Design review: a nanobody against primosomal replication protein N

The target is primosomal replication protein N from a Gammaproteobacteria bacterium: MVVNPGNGGQPDNQLVLTGQLLKSAEVRTTPAGIPIARFVIAHQSRRSEAGQVRDVECRMSVVASGQALSAAVRQQPPGTWLKVTGFLSRAGYRAPDLRVALHALKIETVEIPVE

The starting binder is a nanobody: QVQLQESGGGLVQAGGSLRLSCAASGTRLSWLTVGWYRQAPGKEREFVATINIEGDTNYADSVKGRFTISRDNAKNTVYLQMNSLKPEDTAVYYCAVVKYTNATSPADVAYWGQGTQVTVSS

Modelled complex:
Amino acid sequence: MVVNPGNGGQPDNQLVLTGQLLKSAEVRTTPAGIPIARFVIAHQSRRSEAGQVRDVECRMSVVASGQALSAAVRQQPPGTWLKVTGFLSRAGYRAPDLRVALHALKIETVEIPVE
Amino acid sequence: QVQLQESGGGLVQAGGSLRLSCAASGTRLSWLTVGWYRQAPGKEREFVATINIEGDTNYADSVKGRFTISRDNAKNTVYLQMNSLKPEDTAVYYCAVVKYTNATSPADVAYWGQGTQVTVSS
Repeated sequence: MVVNPGNGGQPDNQLVLTGQLLKSAEVRTTPAGIPIARFVIAHQSRRSEAGQVRDVECRMSVVASGQALSAAVRQQPPGTWLKVTGFLSRAGYRAPDLRVALHALKIETVEIPVE
Repeated sequence: QVQLQESGGGLVQAGGSLRLSCAASGTRLSWLTVGWYRQAPGKEREFVATINIEGDTNYADSVKGRFTISRDNAKNTVYLQMNSLKPEDTAVYYCAVVKYTNATSPADVAYWGQGTQVTVSS
């Protein structure tokens, strides 16, 4: 059972994704002094769908807002394995509706996944 | 469990060539940054080359232009082509999975192979 205690009764919007940091995170500070890190993780895994095993991959844009989350990724070199928990939102005001970013609530460095 | 097995080592005269292979089980090398390290007698392991998931390569200065790292995803195998070999290339060569793309320190290796001896005679 998945619980969203900080959701306040809102509809579910939760994604957990593990992948490799492709390039160093870009960090910029808002006029209010809030650091925002933007980066991409590359996910690869093997999945069973309809009884067939296949390789799956995707690249996900991640936004990490605030001092703690931006610091967690800022010093990580490309290739670092990260587990990101968060929610999806449209990638930006002018982005196509289907382009999304993962807004991080938690970022963990993890060991290289092995079978 | 990740297992890495090197092959292709041996005795070769200076100026010769060898190709090392690293076969893996328990993982897919196309999903990982893979490298080669070497250890000469009485010395610490040193970085030789890496290849990342996008195919970008990085080489130690001492081998640049002579060694080429490559990957065959169908065979789950990474290669090190070693040309213009010199006596100072004599070492045990190790395949490695590294923790991040531009890792060069042995401390940044997650998994080591068994090693294969390369001996370059004068």

The site spans strands and loops of the target, including its C-terminal tail. In the binder's CDR1, Trp31 lies across the target's Gln44, Ser45, Arg46 and Asp55, while Arg28 also reaches that aspartate. CDR2 sets Ile53 against target Gln20 and pairs Glu54 with target Arg59. In CDR3, Tyr100 and Thr101 meet the target from Pro77 to Gly79. Binder Val2, Gly26 and Tyr111 contact the tail. Numbering is sequential along each chain, without an antibody scheme. All structures and effects on binding here are computational predictions, not measurements.

The first variant, p.Lys99Arg, changes a CDR3 lysine that only grazes target Gly79, Thr80, Trp81 and Ile112. It is predicted to be neutral, so the starting design remains the incumbent, the best so far. Arginine forms a salt bridge with target Glu111, perhaps repaying little more than the cost of desolvating both charges.

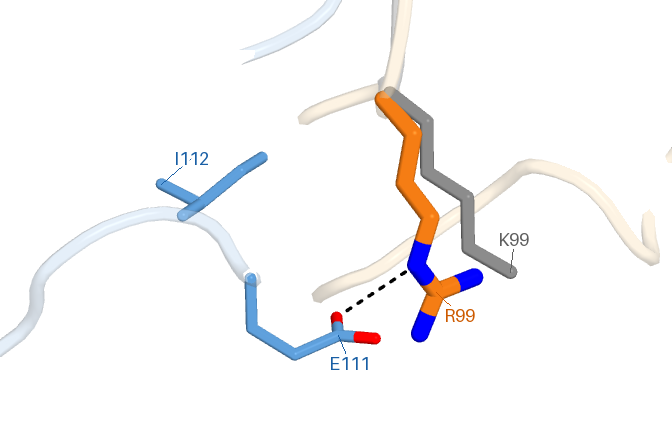
The p.Lys99Arg swap, with the old side chain in gray, the new one in orange, and target Glu111 and Ile112 in blue. Only one of the repeated predictions is pictured each time, with dashes for its possible hydrogen bonds; the text goes by what most predictions agree on, which may be fewer bonds.

Next, p.Ala110Met + p.Tyr111Pro alters two CDR3 residues: the alanine brushes target Ile112, and the tyrosine rests on target Val114. Computed binding goes down sharply, and the nanobody can no longer be placed reliably. Proline may distort the backbone or methionine may crowd the tail, but the pair cannot separate these effects.

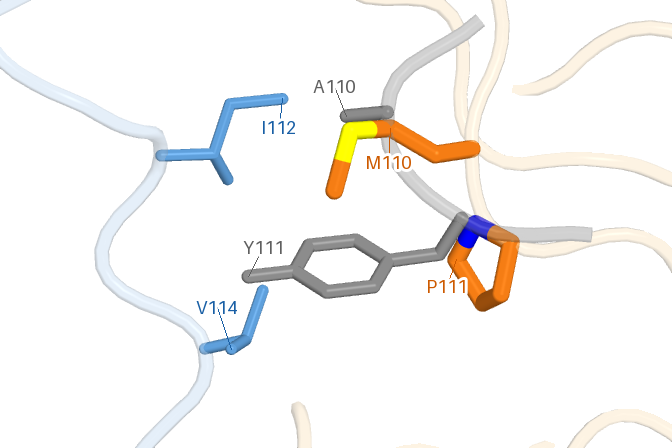
The p.Ala110Met + p.Tyr111Pro swaps beside target Ile112 and Val114.

The swap p.Arg28Ser replaces an arginine that forms a salt bridge with target Asp55 while sitting near the like charge of target Arg46. It is predicted to be deleterious. Serine finds no lasting contact, so relief from repulsion apparently fails to cover the lost bridge.

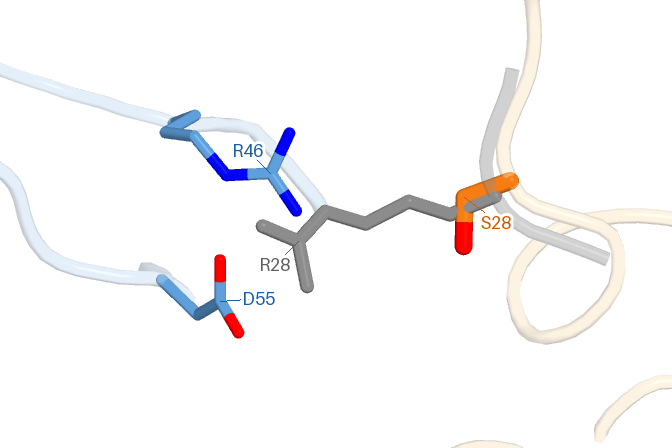
The p.Arg28Ser swap with target Arg46 and Asp55.

In p.Trp31Tyr, the outgoing tryptophan covers target Gln44, Ser45, Arg46 and Asp55, and its backbone hydrogen-bonds to target Gln20. The variant is expected to be a weaker binder. No dependable pose emerges, suggesting that a phenol ring fills this surface less well than the larger indole.

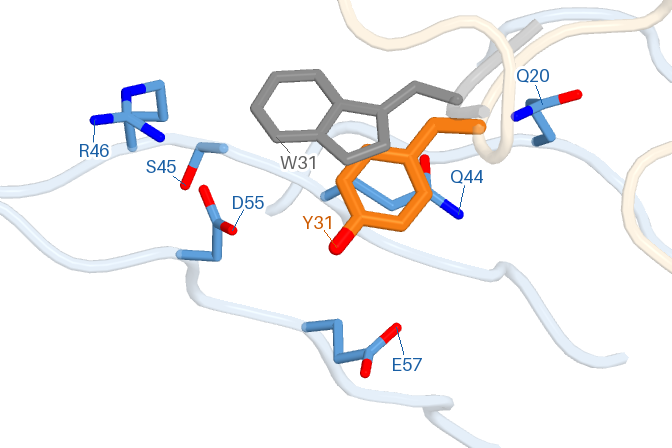
The p.Trp31Tyr swap among target Gln20, Gln44, Ser45, Arg46, Asp55 and Glu57.

With p.Tyr100Phe, a CDR3 ring lying against target Pro77 and Gly79 loses its hydroxyl. Computed binding is essentially unchanged, and the incumbent stays. Phenylalanine keeps both contacts, which suggests that the ring does the work.

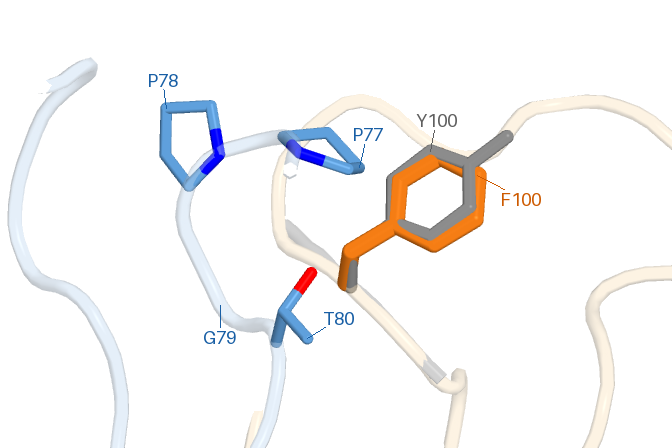
The p.Tyr100Phe swap beside target Pro77 through Thr80.

The variant p.Trp31Leu puts an aliphatic side chain where the indole spans target Gln44 through Arg46 and Asp55. It is predicted to be strongly deleterious. The complex has no reliable arrangement, plausibly because leucine lacks a broad, flat face to lay over those residues.

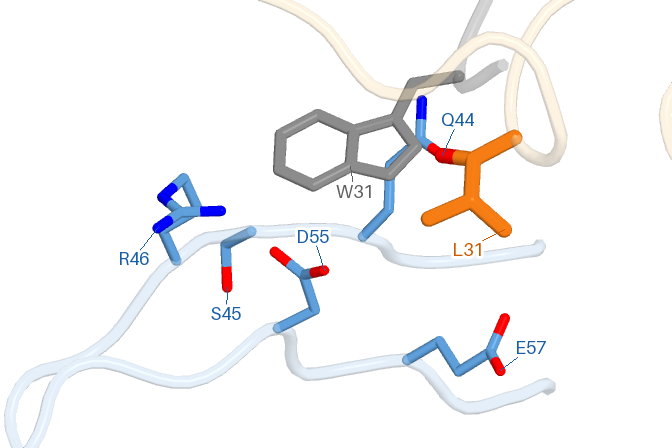
The p.Trp31Leu swap with target Gln44, Ser45, Arg46, Asp55 and Glu57.

The pair p.Trp31Tyr + p.Thr101Gln changes that tryptophan along with a CDR3 threonine that leans on target Pro78 and shares a backbone hydrogen bond with it. Computed binding goes down. Glutamine preserves both contacts. Tyrosine retains target Gln20 and Gln44 and hydrogen-bonds to Asp55, but no longer covers Ser45 or Arg46. Since tyrosine alone also lowers predicted binding, it could account for the loss, leaving glutamine's effect unclear.

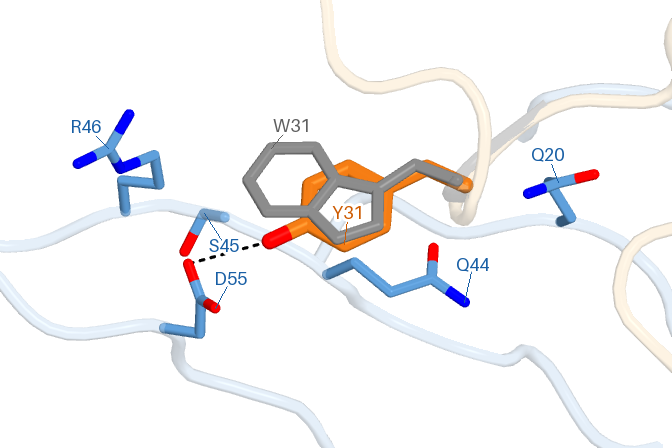
The p.Trp31Tyr swap from this pair, with target Gln20, Gln44, Ser45, Arg46 and Asp55.

In p.Trp31His, an imidazole replaces the indole over the target patch around Gln44 and Asp55. A much weaker binder is expected. Its placement is uncertain, and the ring is probably too small and polar to provide comparable packing.

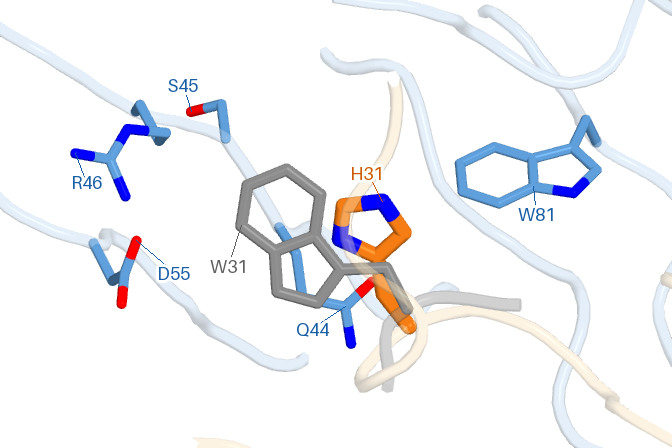
The p.Trp31His swap with target Gln44, Ser45, Arg46, Asp55 and Trp81.

The swap p.Trp31Ile offers the same patch a branched hydrocarbon in place of tryptophan. Computed binding falls steeply. No convincing pose remains, implying, as with leucine, that hydrophobicity alone is insufficient.

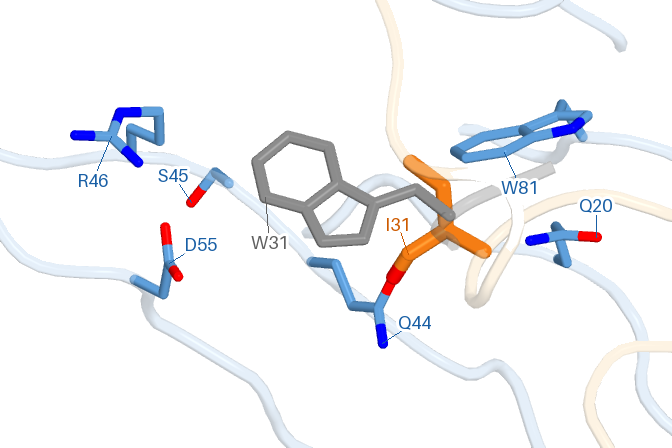
The p.Trp31Ile swap among target Gln20, Gln44, Ser45, Arg46, Asp55 and Trp81.

With p.Trp31Phe, a single nonpolar ring takes the indole's place over target Gln44 through Arg46 and Asp55. This is predicted to be deleterious. The backbone bond to target Gln20 survives, but packing shrinks to Gln44, and binder Tyr100 loses target Gly79. A six-membered ring seems to be only a partial substitute.

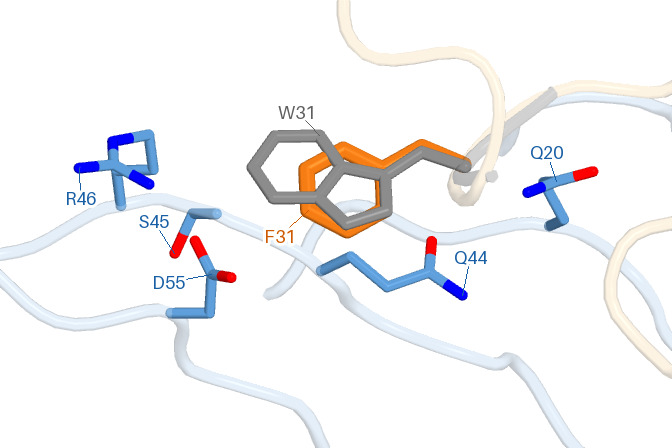
The p.Trp31Phe swap with target Gln20, Gln44, Ser45, Arg46 and Asp55.

The variant p.Trp31Val + p.Ile53Tyr changes both the tryptophan on that patch and the CDR2 isoleucine against target Gln20. It is expected to be a far weaker binder, and neither new residue can be placed with confidence. Losing the indole is a likely cause given the single swaps, though the tyrosine may contribute.

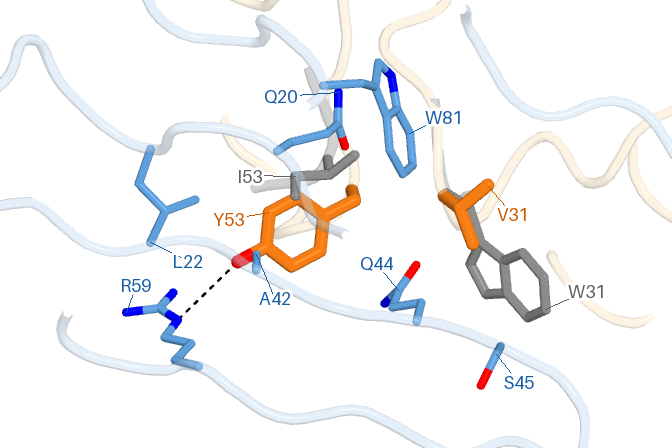
The p.Trp31Val + p.Ile53Tyr swaps with target Gln20, Leu22, Ala42, Gln44, Ser45, Arg59 and Trp81.

In CDR1, p.Gly26Met + p.Thr27Leu replaces a glycine bonded backbone to backbone with target Glu115 and a threonine with no persistent contact. Computed binding goes up, and this variant becomes the incumbent. Methionine keeps the hydrogen bond, leucine skims target Pro113 and Val114, and binder Arg28 settles against target Glu115. Binder Tyr100 and Tyr111 lose their packing against target Gly79 and Val114, respectively. CDR1 may now fit the largely nonpolar tail better, but neither swap can be credited alone.

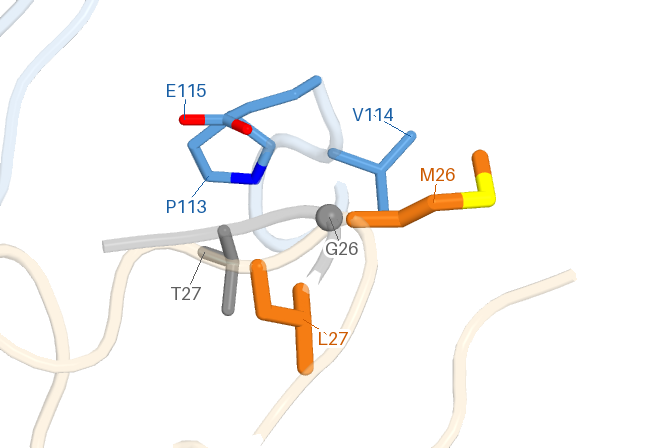
The p.Gly26Met + p.Thr27Leu swaps beside target Pro113, Val114 and Glu115.

On this background, p.Tyr111Met replaces a tyrosine now only lightly touching target Val114. The swap is predicted to be deleterious. Methionine holds no contact, and binder Thr101 loses a side-chain hydrogen bond to the backbone of target Pro78. The ring may therefore help support the shape of CDR3.

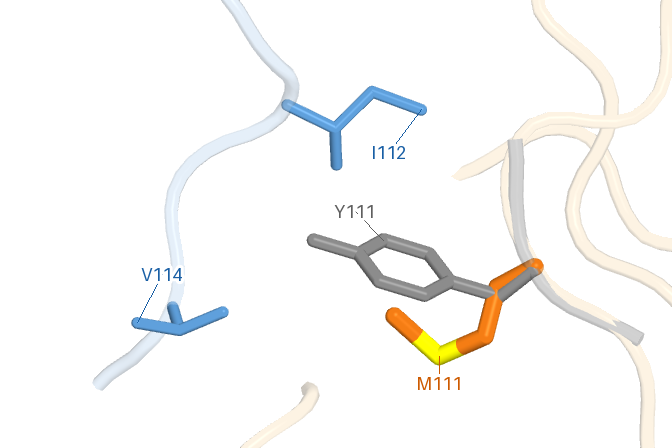
The p.Tyr111Met swap near target Ile112 and Val114.

The swap p.Leu32Pro changes a CDR1 leucine that rests against target Ile112. Computed binding drops. Proline makes only glancing contact with target Gln20, Trp81 and Ile112. Binder Trp31 gains target Trp81 but loses Arg46, binder Ile53 reaches target Gln44, and binder Thr101 hydrogen-bonds to the backbone of target Gly79. These additions apparently do not offset the lost leucine packing and altered seating of the tryptophan.

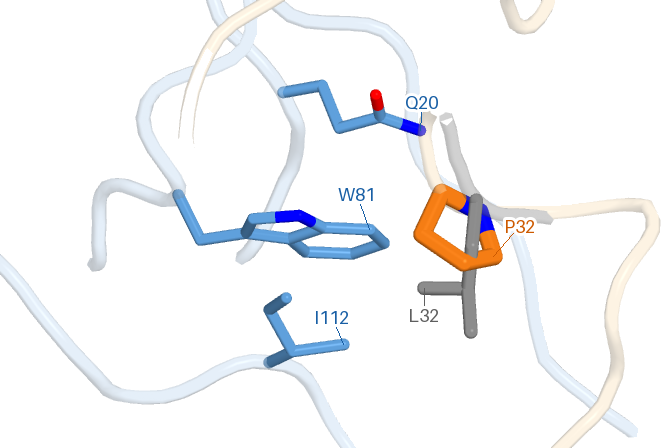
The p.Leu32Pro swap with target Gln20, Trp81 and Ile112.

In p.Met26Tyr + p.Tyr100Leu, the outgoing methionine shares a backbone bond with target Glu115, and the outgoing tyrosine lies on target Pro77. A weaker binder is expected. Both contacts persist, and binder Thr101 adds a hydrogen bond to the backbone of target Gly79, so the contacts do not explain the decline.

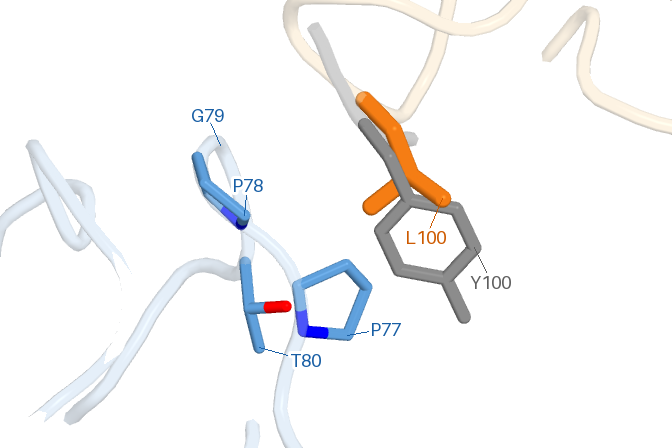
The p.Tyr100Leu swap from this pair, beside target Pro77 through Thr80.

The variant p.Thr101Asp replaces a threonine that sits against target Pro78 and hydrogen-bonds to its backbone through both main chain and side chain. It is predicted to be beneficial and becomes the incumbent. Aspartate gives up the side-chain bond, keeps the main-chain one and extends its packing to target Gly79. Binder Tyr100 also regains that glycine, while binder Arg28 stops packing against target Arg46 and Glu115. A closer CDR3 fit is a plausible reason, since the new charge forms no salt bridge.

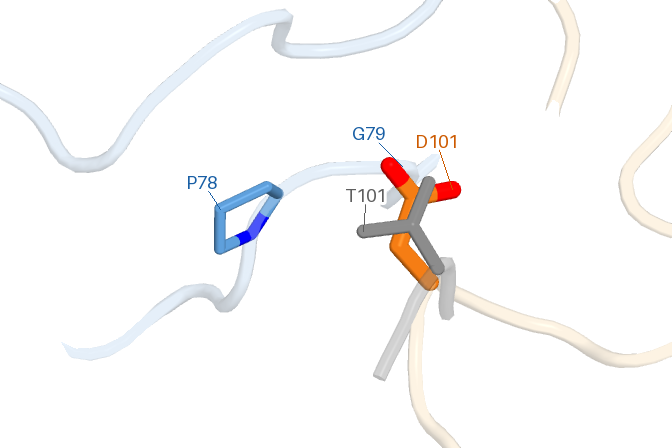
The p.Thr101Asp swap with target Pro78 and Gly79.

Next, p.Leu32Tyr changes a leucine that, in this incumbent, lies against target Trp81. The predicted effect is neutral, so leucine stays. Tyrosine keeps that contact, adds target Ile112 and hydrogen-bonds to the backbone of target Pro113. Accommodating the larger, more polar group may cost as much as it returns.

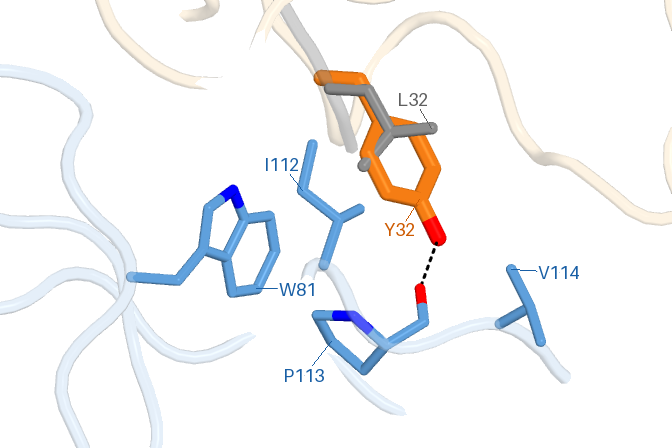
The p.Leu32Tyr swap among target Trp81, Ile112, Pro113 and Val114.

The pair p.Leu27Trp + p.Asp101Val replaces a leucine now seated on target Val114 and the aspartate against target Pro78 and Gly79. Computed binding goes down a long way. Tryptophan still meets target Val114, and valine keeps the backbone bond and packing at target Pro78 but loses Gly79. Binder Val2 and Leu32 also lose target Val114 and Trp81, respectively. Crowding at the tail, a poorer CDR3 fit or both could be responsible.

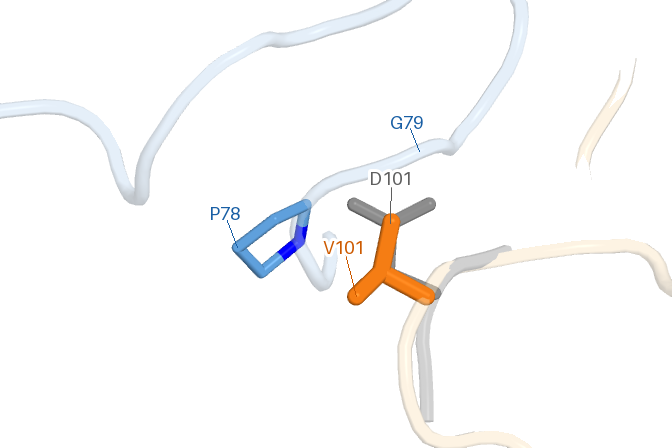
The p.Asp101Val swap from this pair, with target Pro78 and Gly79.

The swap p.Arg28Thr replaces the arginine that pairs with target Asp55 close to the positive charge of target Arg46. The variant is expected to be a stronger binder and becomes the incumbent. Threonine hydrogen-bonds to target Arg46 and Glu115, and its backbone also bonds to that glutamate. Serine removed the same charge but found no partners, so these new bonds probably make the difference. Serine was tried before the other swaps were adopted, however, and threonine's benefit may depend on them.

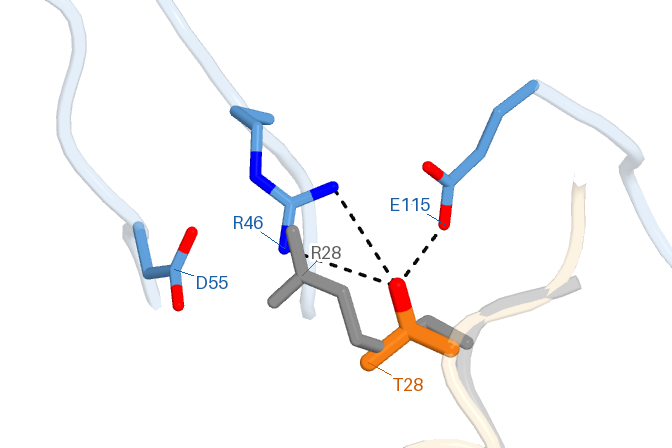
The p.Arg28Thr swap with target Arg46, Asp55 and Glu115.

The best design overall carries p.Gly26Met + p.Thr27Leu + p.Arg28Thr + p.Thr101Asp: QVQLQESGGGLVQAGGSLRLSCAASMLTLSWLTVGWYRQAPGKEREFVATINIEGDTNYADSVKGRFTISRDNAKNTVYLQMNSLKPEDTAVYYCAVVKYDNATSPADVAYWGQGTQVTVSS

Its computed binding is far better than that of the starting design, and its interface is predicted with confidence.

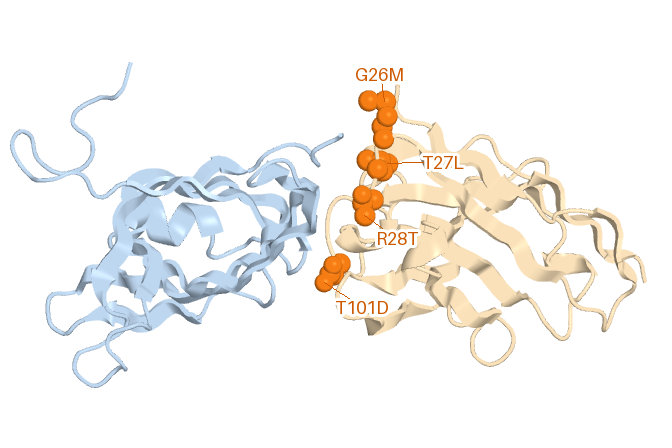
The whole final complex, with the target in pale blue, the binder in pale orange and side chains that differ from the start as orange spheres.

Above all, the predictions favor tryptophan at binder position 31, spread over target Gln44, Ser45, Arg46 and Asp55. Phenylalanine and tyrosine lower computed binding, and histidine and the aliphatic residues tried lower it much further. At binder position 28, they favor a neutral side chain that hydrogen-bonds to target Arg46 and Glu115, as threonine does. Simply removing the charge appears insufficient.

Along the target's tail, the favored design combines a backbone bond from binder Met26 with packing from Val2, Leu27, Ala110 and Tyr111, although Met26 and Leu27 are supported only as a pair. Leucine or tyrosine at binder position 32 suits target Trp81. Against target Pro77 through Gly79, the predictions accept tyrosine or phenylalanine at binder position 100 and prefer aspartate to threonine at 101. Binder Ile53 and Glu54 keep their contacts with target Gln20 and Arg59, but no variant isolates their value.

The predictions argue against shrinking binder Trp31, placing proline at 32 or giving up the ring at 111. They also give little reason to add a salt bridge or hydrogen bond for its own sake, since the extra bonds from binder Arg99 and Tyr32 leave computed binding about where it was.